Nanobody side chains at the surface of protease inhibitor Inh

A surface that mixes nonpolar side chains with polar groups poses a chemical problem: covering carbon is generally favorable, but a covered polar group gives up its hydrogen bonds to water. Our site on the protease inhibitor Inh from Rhodobacterales is such a surface, built mostly from helices and loops. Every statement about binding here is inferred from predicted structures, and nothing has been measured.

Target sequence: MLRRLIATIMLAGFAAPSMAQNFTTADEVRPILDATKGSWVAVREYEGKDLLYFTHLLAWRCGLEQILYSLNGDSEARFDAEPCYEDEPQPNAIKVDDKLPYVAFDLKSIDVVSVRLVYDDGTEATTSYERAQIMTQ

Starting nanobody: EVQLVESGGGLVQPGGSLTLSCAASGFTSSNYAMAWYRQAPGKKRELVAGVNPNGFTNYMDSVKGRFTISRDNAKNSVYLQMNSLRAEDTAVYYCAAIGLGASPGLYWGQGTLVTVSS

Predicted complex (target, then binder):
């Protein structure tokens, strides 16, 4: 009468469920965007323009209500983000159908960018950048 | 494939110091932010510190002035220098790599335990 309890593997049961996140809530995306504050936006000089890219924020947009920005201390504008696809398997997918992941400005006109995020739960986060900190090729 | 290997955890007295290390492989360092998170028993995993490829850093308020994150892009490594340790710093510490731009990725190490006890 030798009934061994194979109760040795207690590790596997606790860790697995968290890997299936869709990142559609403020609580899910806030830690990611807090860790990546240096990279919320990027500036590219292209075809005689300054392009301000929001691609990183778009990749996590399903936990955001608004993305607001200002240039050079000017008044704030809302970035017109591609919508969250809540009913799809990849809700944060970037399709670029009608809405571009960037806004265009006059060449070398961007000196300072301030970004304000409004999360789905109403909390906010802000970061500011000098041009040189966010230039990309 | 992305791999993260942590080291440097252990038991330390209050006021002591530890250095955590994370060796990363399988990605181009300019495409990833690196971060340390921690999780105490019964609590949510929380950001401790993050560093972008360009050296831009961010810290939680309770560790500012005590903890320093750094990265060595040539070695694909990230470090957390922890000074003036307190009992509330007791947690499992996780290294993370976070993909930047259009190709989001989130990768975790297995964690290293830090215990601060009298």

Numbering is sequential along each chain and follows no antibody scheme. Residues belong to the binder unless marked as the target's. At the start, framework Y37 hydrogen-bonds to the backbone of target P31, and L47 rests on target D34 and A35. CDR2 supplies hydrogen bonds through N52, N54 and N58, while CDR3 supplies nonpolar contacts through I98, L100, P104 and L106. Each variant is made from, and compared with, the best design so far, which we call the template.

1. A35→P in CDR1, with G99→P and G101→F in CDR3, is a predicted improvement on the starting template. P35 settles against target A35, which alanine only grazed, while positions 99 and 101 stay in marginal contact with target H56. Elsewhere, I98 gains target I32 and W60, P104 gains target F23, and L100 loses target S39. The prolines may help by restricting the backbone, but no mutation can be credited alone. All three enter the template.

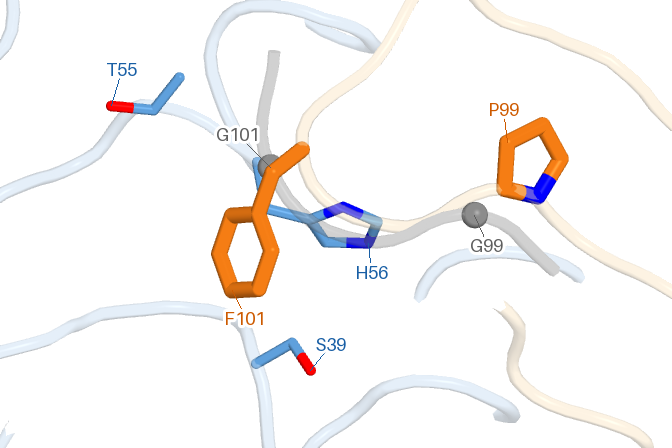
G101→F and G99→P near target S39, T55 and H56, with old side chains gray, new ones orange and target residues blue. Here and below, any dashes link polar atoms that lie close in one sampled model; the description keeps to bonds found in a majority of the models.

2. The computed binding call for A102→S is a gain. Both side chains only brush target A59, so the contacts do not explain the result. S102 is carried forward.

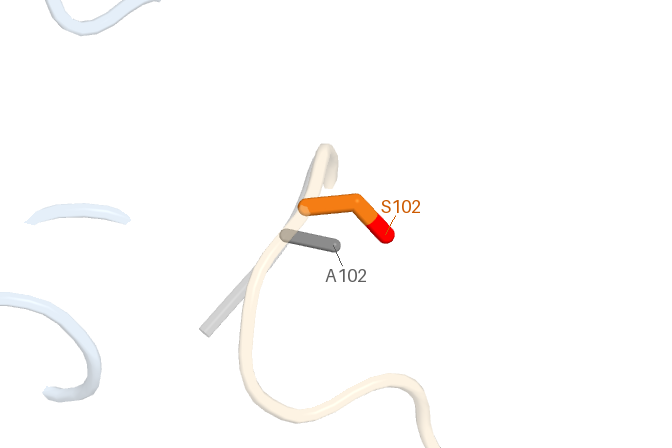
A102→S, with no target residue close enough to be drawn.

3. P35→A, N52→S and S103→R together are predicted to disfavor binding strongly. The nanobody adopts a different pose, and position 35 loses target A35. N52 lay against target G38 and hydrogen-bonded to target S39, whereas serine only skims target Q133. R103 hardly reaches target T55. The lost contacts are a plausible cause, and the template stays.

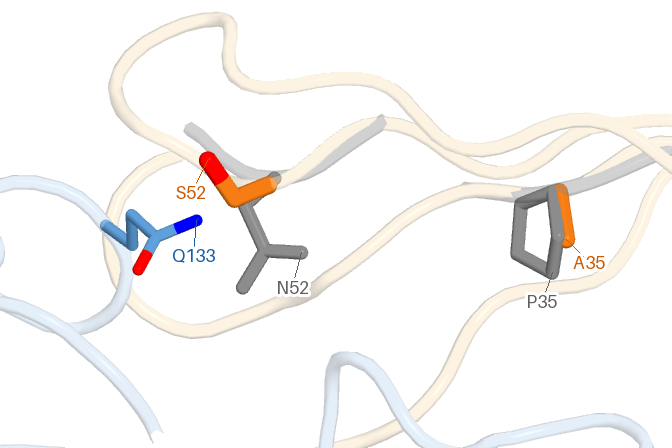
N52→S and P35→A with target Q133, the old binder laid onto the new pose.

4. Computed against the template, N52→D, L100→H and L106→W are strongly negative for binding. No reliable pose emerges, so we know only what is put at risk: N52 on target G38 and S39, L100 on target T36, and L106 on target F23 and I32. Charge, polarity and bulk all change at once, and none of the mutations is kept.

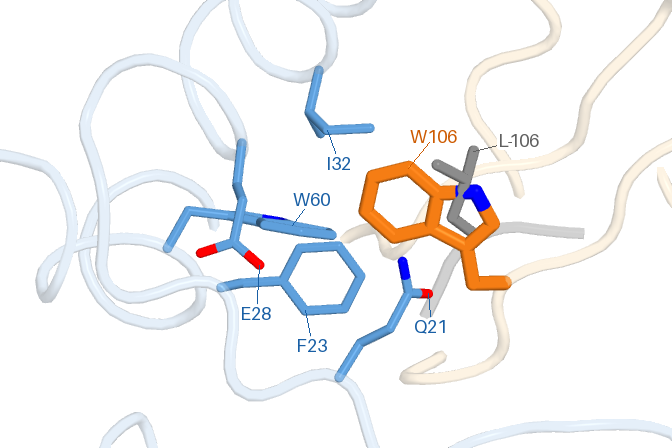
L106→W near target F23, I32 and W60, the variant laid onto the earlier design's pose.

5. Next to the template, the S102→N variant is predicted to bind worse. The larger amide still just brushes target A59 and adds a faint contact with target I94, while I98 loses target W60. Any harm may be indirect, since position 102 touches so little. Serine stays.

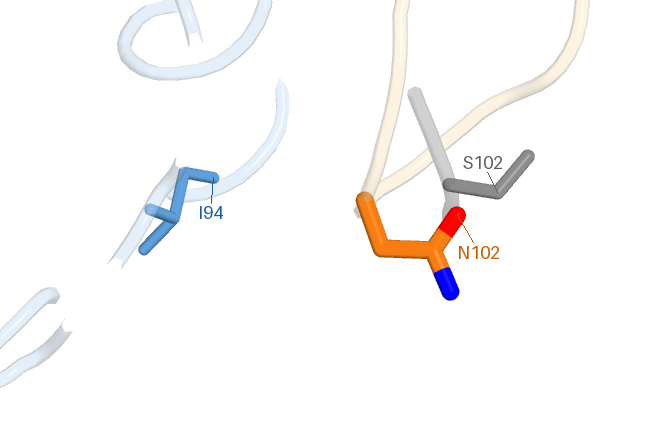
S102→N beside target I94.

6. L100→S is a large predicted regression from the template. Leucine lay against target T36, and with serine the nanobody cannot be placed with confidence. Threonine has a methyl group as well as a hydroxyl, and a small polar side chain probably cannot cover it as leucine does. L100 is retained.

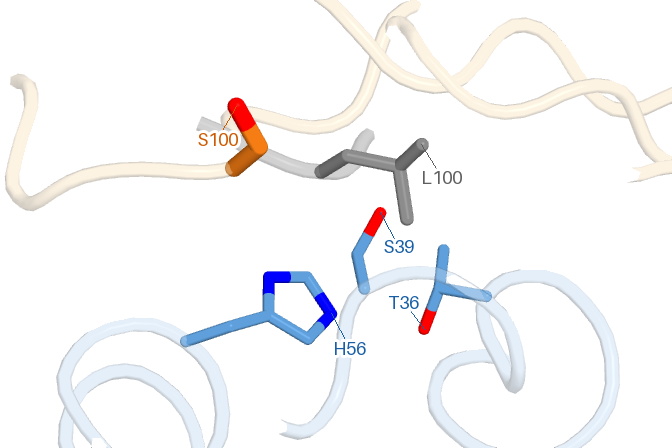
L100→S near target T36, S39 and H56.

7. The modelled binding call for N52→V is a gain. With a shift in pose, valine keeps the contact with target G38, gives up the hydrogen bond to target S39 and adds packing against target T36. A hydrogen bond must repay the cost of removing water from both partners, so a compact nonpolar contact may be worth more here. V52 joins the template.

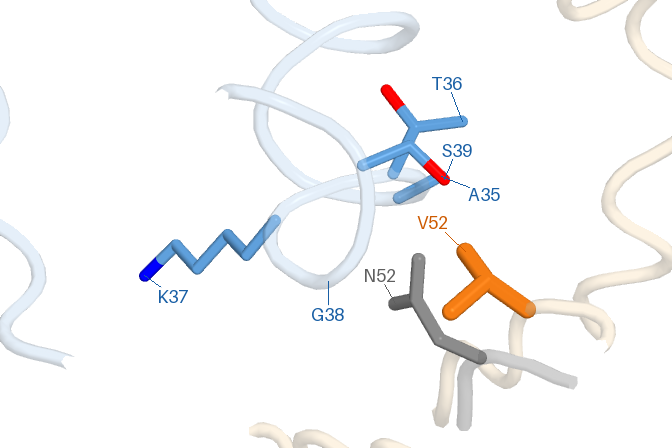
N52→V beside target T36, G38 and S39.

8. I98→V within CDR3 is expected to disfavor binding strongly. Isoleucine spans target I32, T36 and W60. Valine, one carbon shorter, keeps the first two but misses the tryptophan, and the pose shifts, bringing P104 onto target A59. The extra reach appears to help seat the loop, and I98 stays.

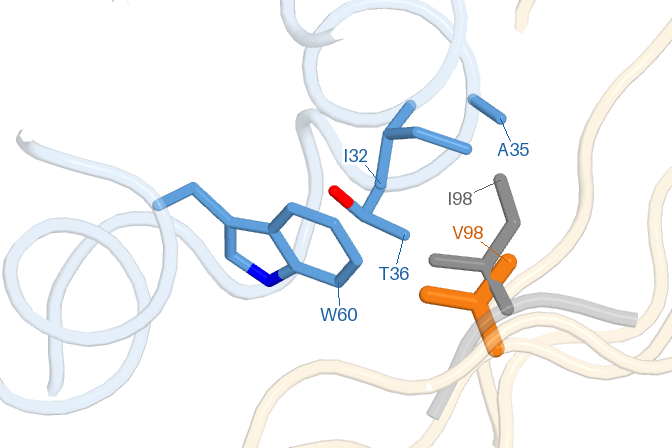
I98→V among target I32, A35, T36 and W60.

9. L106→W, computed against the template, is strongly negative for binding. Leucine sits on target F23 and I32, whereas the indole lies on target P31 and I32 in a shifted pose. F101 gains target H56, but I98 loses target W60. The ring probably does not fit the space that leucine fills, and the template is unchanged.

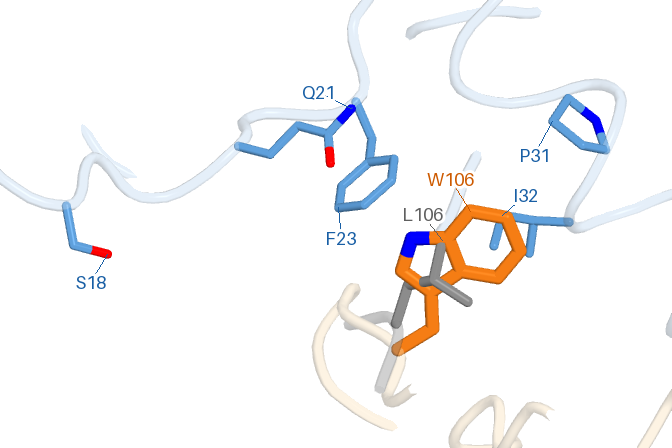
L106→W near target F23, P31 and I32.

10. Next to the template, the Y107→A variant is predicted to bind about equally well. Tyrosine has no persistent target contact in this template, and alanine only grazes target M10. The pose shifts and F101 gains target T55. Removing the ring seems to cost little, but it brings no clear benefit, so Y107 remains.

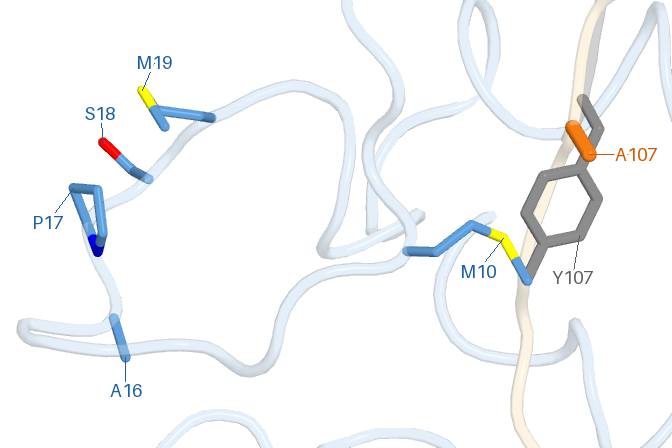
Y107→A near target M10, P17 and M19.

11. V52→S, F56→R and L106→I make a large computed regression from the template. Serine keeps target G38 but loses target T36. Arginine keeps target G38 and Y129, loses target K37, and hydrogen-bonds to target T127 and the backbone of target S128. In the shifted pose, I106 leaves target F23 and I32 for target W60, and P104 also loses target F23. The new contacts apparently fail to offset the lost packing, and nothing is carried forward.

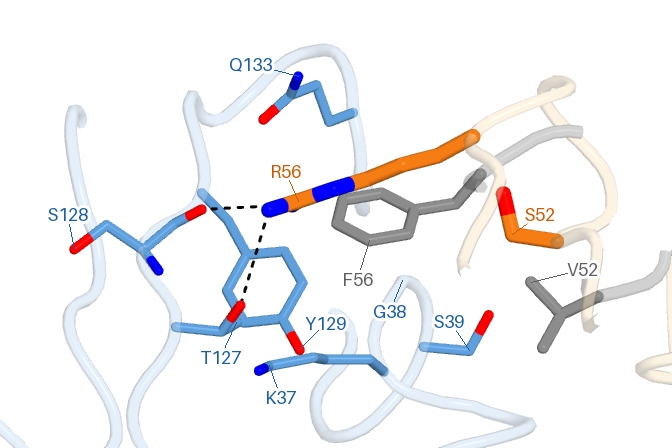
F56→R and V52→S near target G38, T127, S128 and Y129.

12. The predicted binding call for F56→L, F101→G and S103→R is a gain. L56 holds target G38 and Y129 and trades target K37 for target Q133. F101 and S103 had no lasting contacts, and their replacements make only glancing ones around target A59. As the pose shifts, V52 and L100 gain target S39, and N54 hydrogen-bonds to the backbone of target G38. I98 loses target W60, so that contact alone cannot account for variants 5, 8 and 9. The mutations may improve the overall seating, and they enter the template as a group.

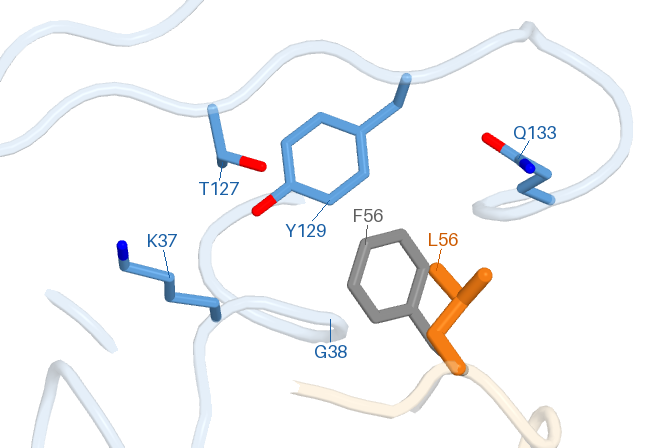
F56→L near target K37, G38, Y129 and Q133.

13. N54→T within CDR2 has a roughly neutral influence on predicted binding. Asparagine hydrogen-bonds to the backbone of target G38 and Q133, whereas threonine scarcely reaches the latter. L56 also loses target Y129. These bonds may be worth little more than the bonds to water that they replace. The template keeps N54.

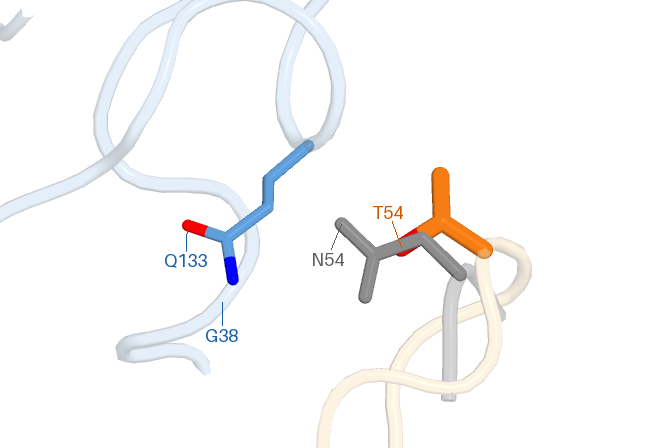
N54→T beside target G38 and Q133.

14. Computed against the template, P104→Y is strongly negative for binding. Proline nestles against target F23, W60 and N92, while tyrosine loses them all and just grazes target Q90. The backbone of G101 gains a hydrogen bond to target H56, but L100 loses its contact there. Proline's compact ring often sits well against aromatic faces, and tyrosine is probably too large to take its place. P104 stays.

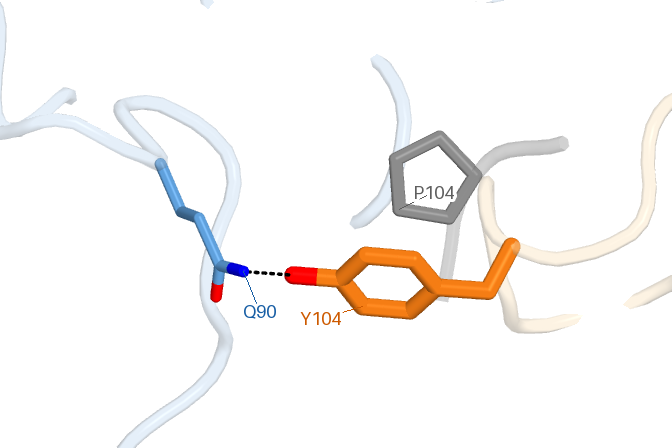
P104→Y with target Q90, the old binder laid onto the new pose.

15. Next to the template, the L106→F variant is expected to bind far worse. Phenylalanine keeps target I32 but loses target F23, and in the shifted pose P104 loses target F23 and N92. As with tryptophan, shape seems to matter more than nonpolar character alone. Leucine is retained.

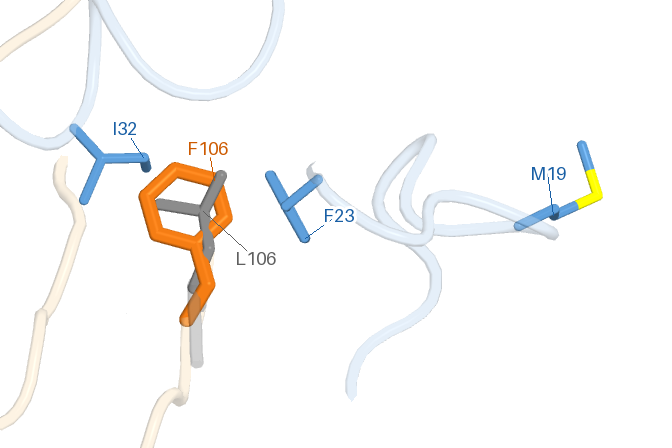
L106→F near target M19, F23 and I32.

16. N58→P, S102→A and P104→S amount to a large modelled regression from the template. P58 rests on target A35 but cannot donate asparagine's hydrogen bond to the backbone of target D34. Position 102 remains peripheral, and S104 gives up target F23, W60 and N92. That loss recalls variant 14, though any of the mutations may contribute. None is kept.

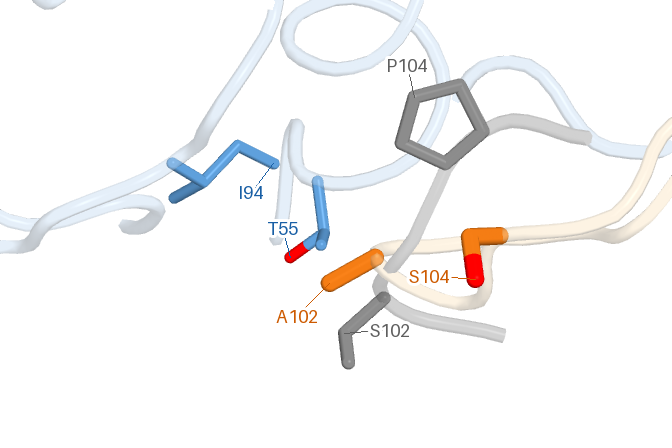
P104→S and S102→A with target T55 and I94, the old binder laid onto the new pose.

17. The computed binding call for P35→A, V52→L and L56→F is a large loss. Alanine only skims target A35. Both L52 and F56 keep just target G38, the former losing target T36 and S39 and the latter target Y129 and Q133. The pose shifts and N54 loses its hydrogen bonds, although framework K44 gains a salt bridge to target D27. Larger side chains may keep CDR2 from lying close, and the template stands.

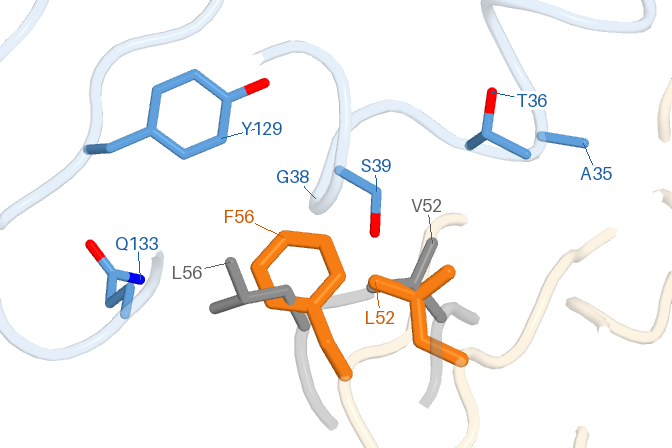
V52→L and L56→F near target T36, G38, S39, Y129 and Q133.

18. I98→Y, P104→T and G105→H within CDR3 are predicted to disfavor binding strongly. No dependable pose is found. In the template, I98 covers target I32 and T36, P104 meets target F23, W60 and N92, and G105 brushes target W60. Crowding by the new rings and loss of the proline are both plausible causes. The template is unchanged.

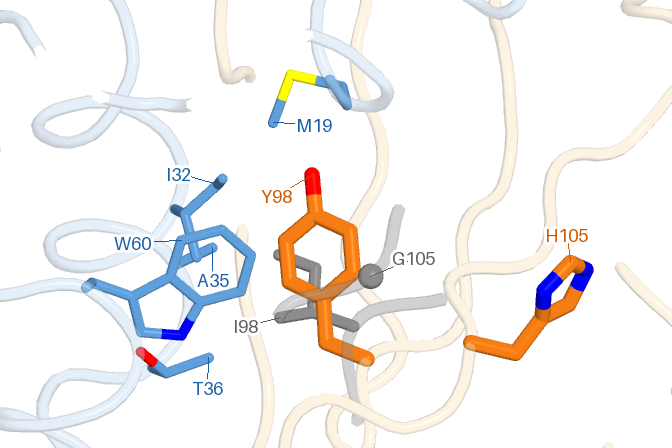
I98→Y and G105→H near target I32, T36 and W60.

The best design overall is variant 12, which is predicted to bind far better than the start and has a confidently modelled interface. It carries A35→P, N52→V, F56→L, G99→P, A102→S and S103→R, with position 101 back at glycine.

Final nanobody: EVQLVESGGGLVQPGGSLTLSCAASGFTSSNYAMPWYRQAPGKKRELVAGVVPNGLTNYMDSVKGRFTISRDNAKNSVYLQMNSLRAEDTAVYYCAAIPLGSRPGLYWGQGTLVTVSS

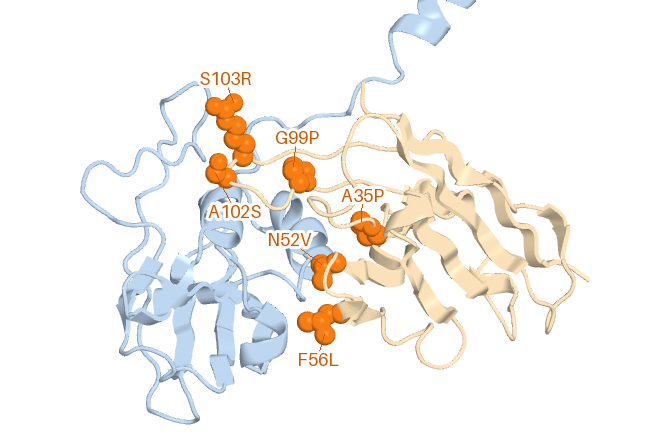
The whole final complex, with the target pale blue, the binder pale orange and side chains that differ from the start as orange spheres.

Against this target, the predictions favor closely fitted nonpolar side chains. CDR3 carries much of the interface: isoleucine at 98 on target I32 and T36, leucine at 100 on target T36, S39 and H56, proline at 104 on target F23, W60 and N92, and leucine at 106 on target F23 and I32. Every single mutation tried at these positions brings a large predicted loss. In CDR2, valine is favored over asparagine at 52, facing target T36, G38 and S39. Serine is the preferred residue of those tried at 102, for reasons the contacts do not reveal. P35, L56, P99 and R103 are supported only as parts of groups, and Y37, L47 and N58 keep their contacts but are never tested alone. Position 54 tolerates threonine, and 107 tolerates alanine in an earlier template, although Y107 rests on target P17 in the final model. The predictions argue against shortening 98, making 100 small and polar, placing aromatic rings at 104 or 106, or giving up fitted packing for a new hydrogen bond or salt bridge.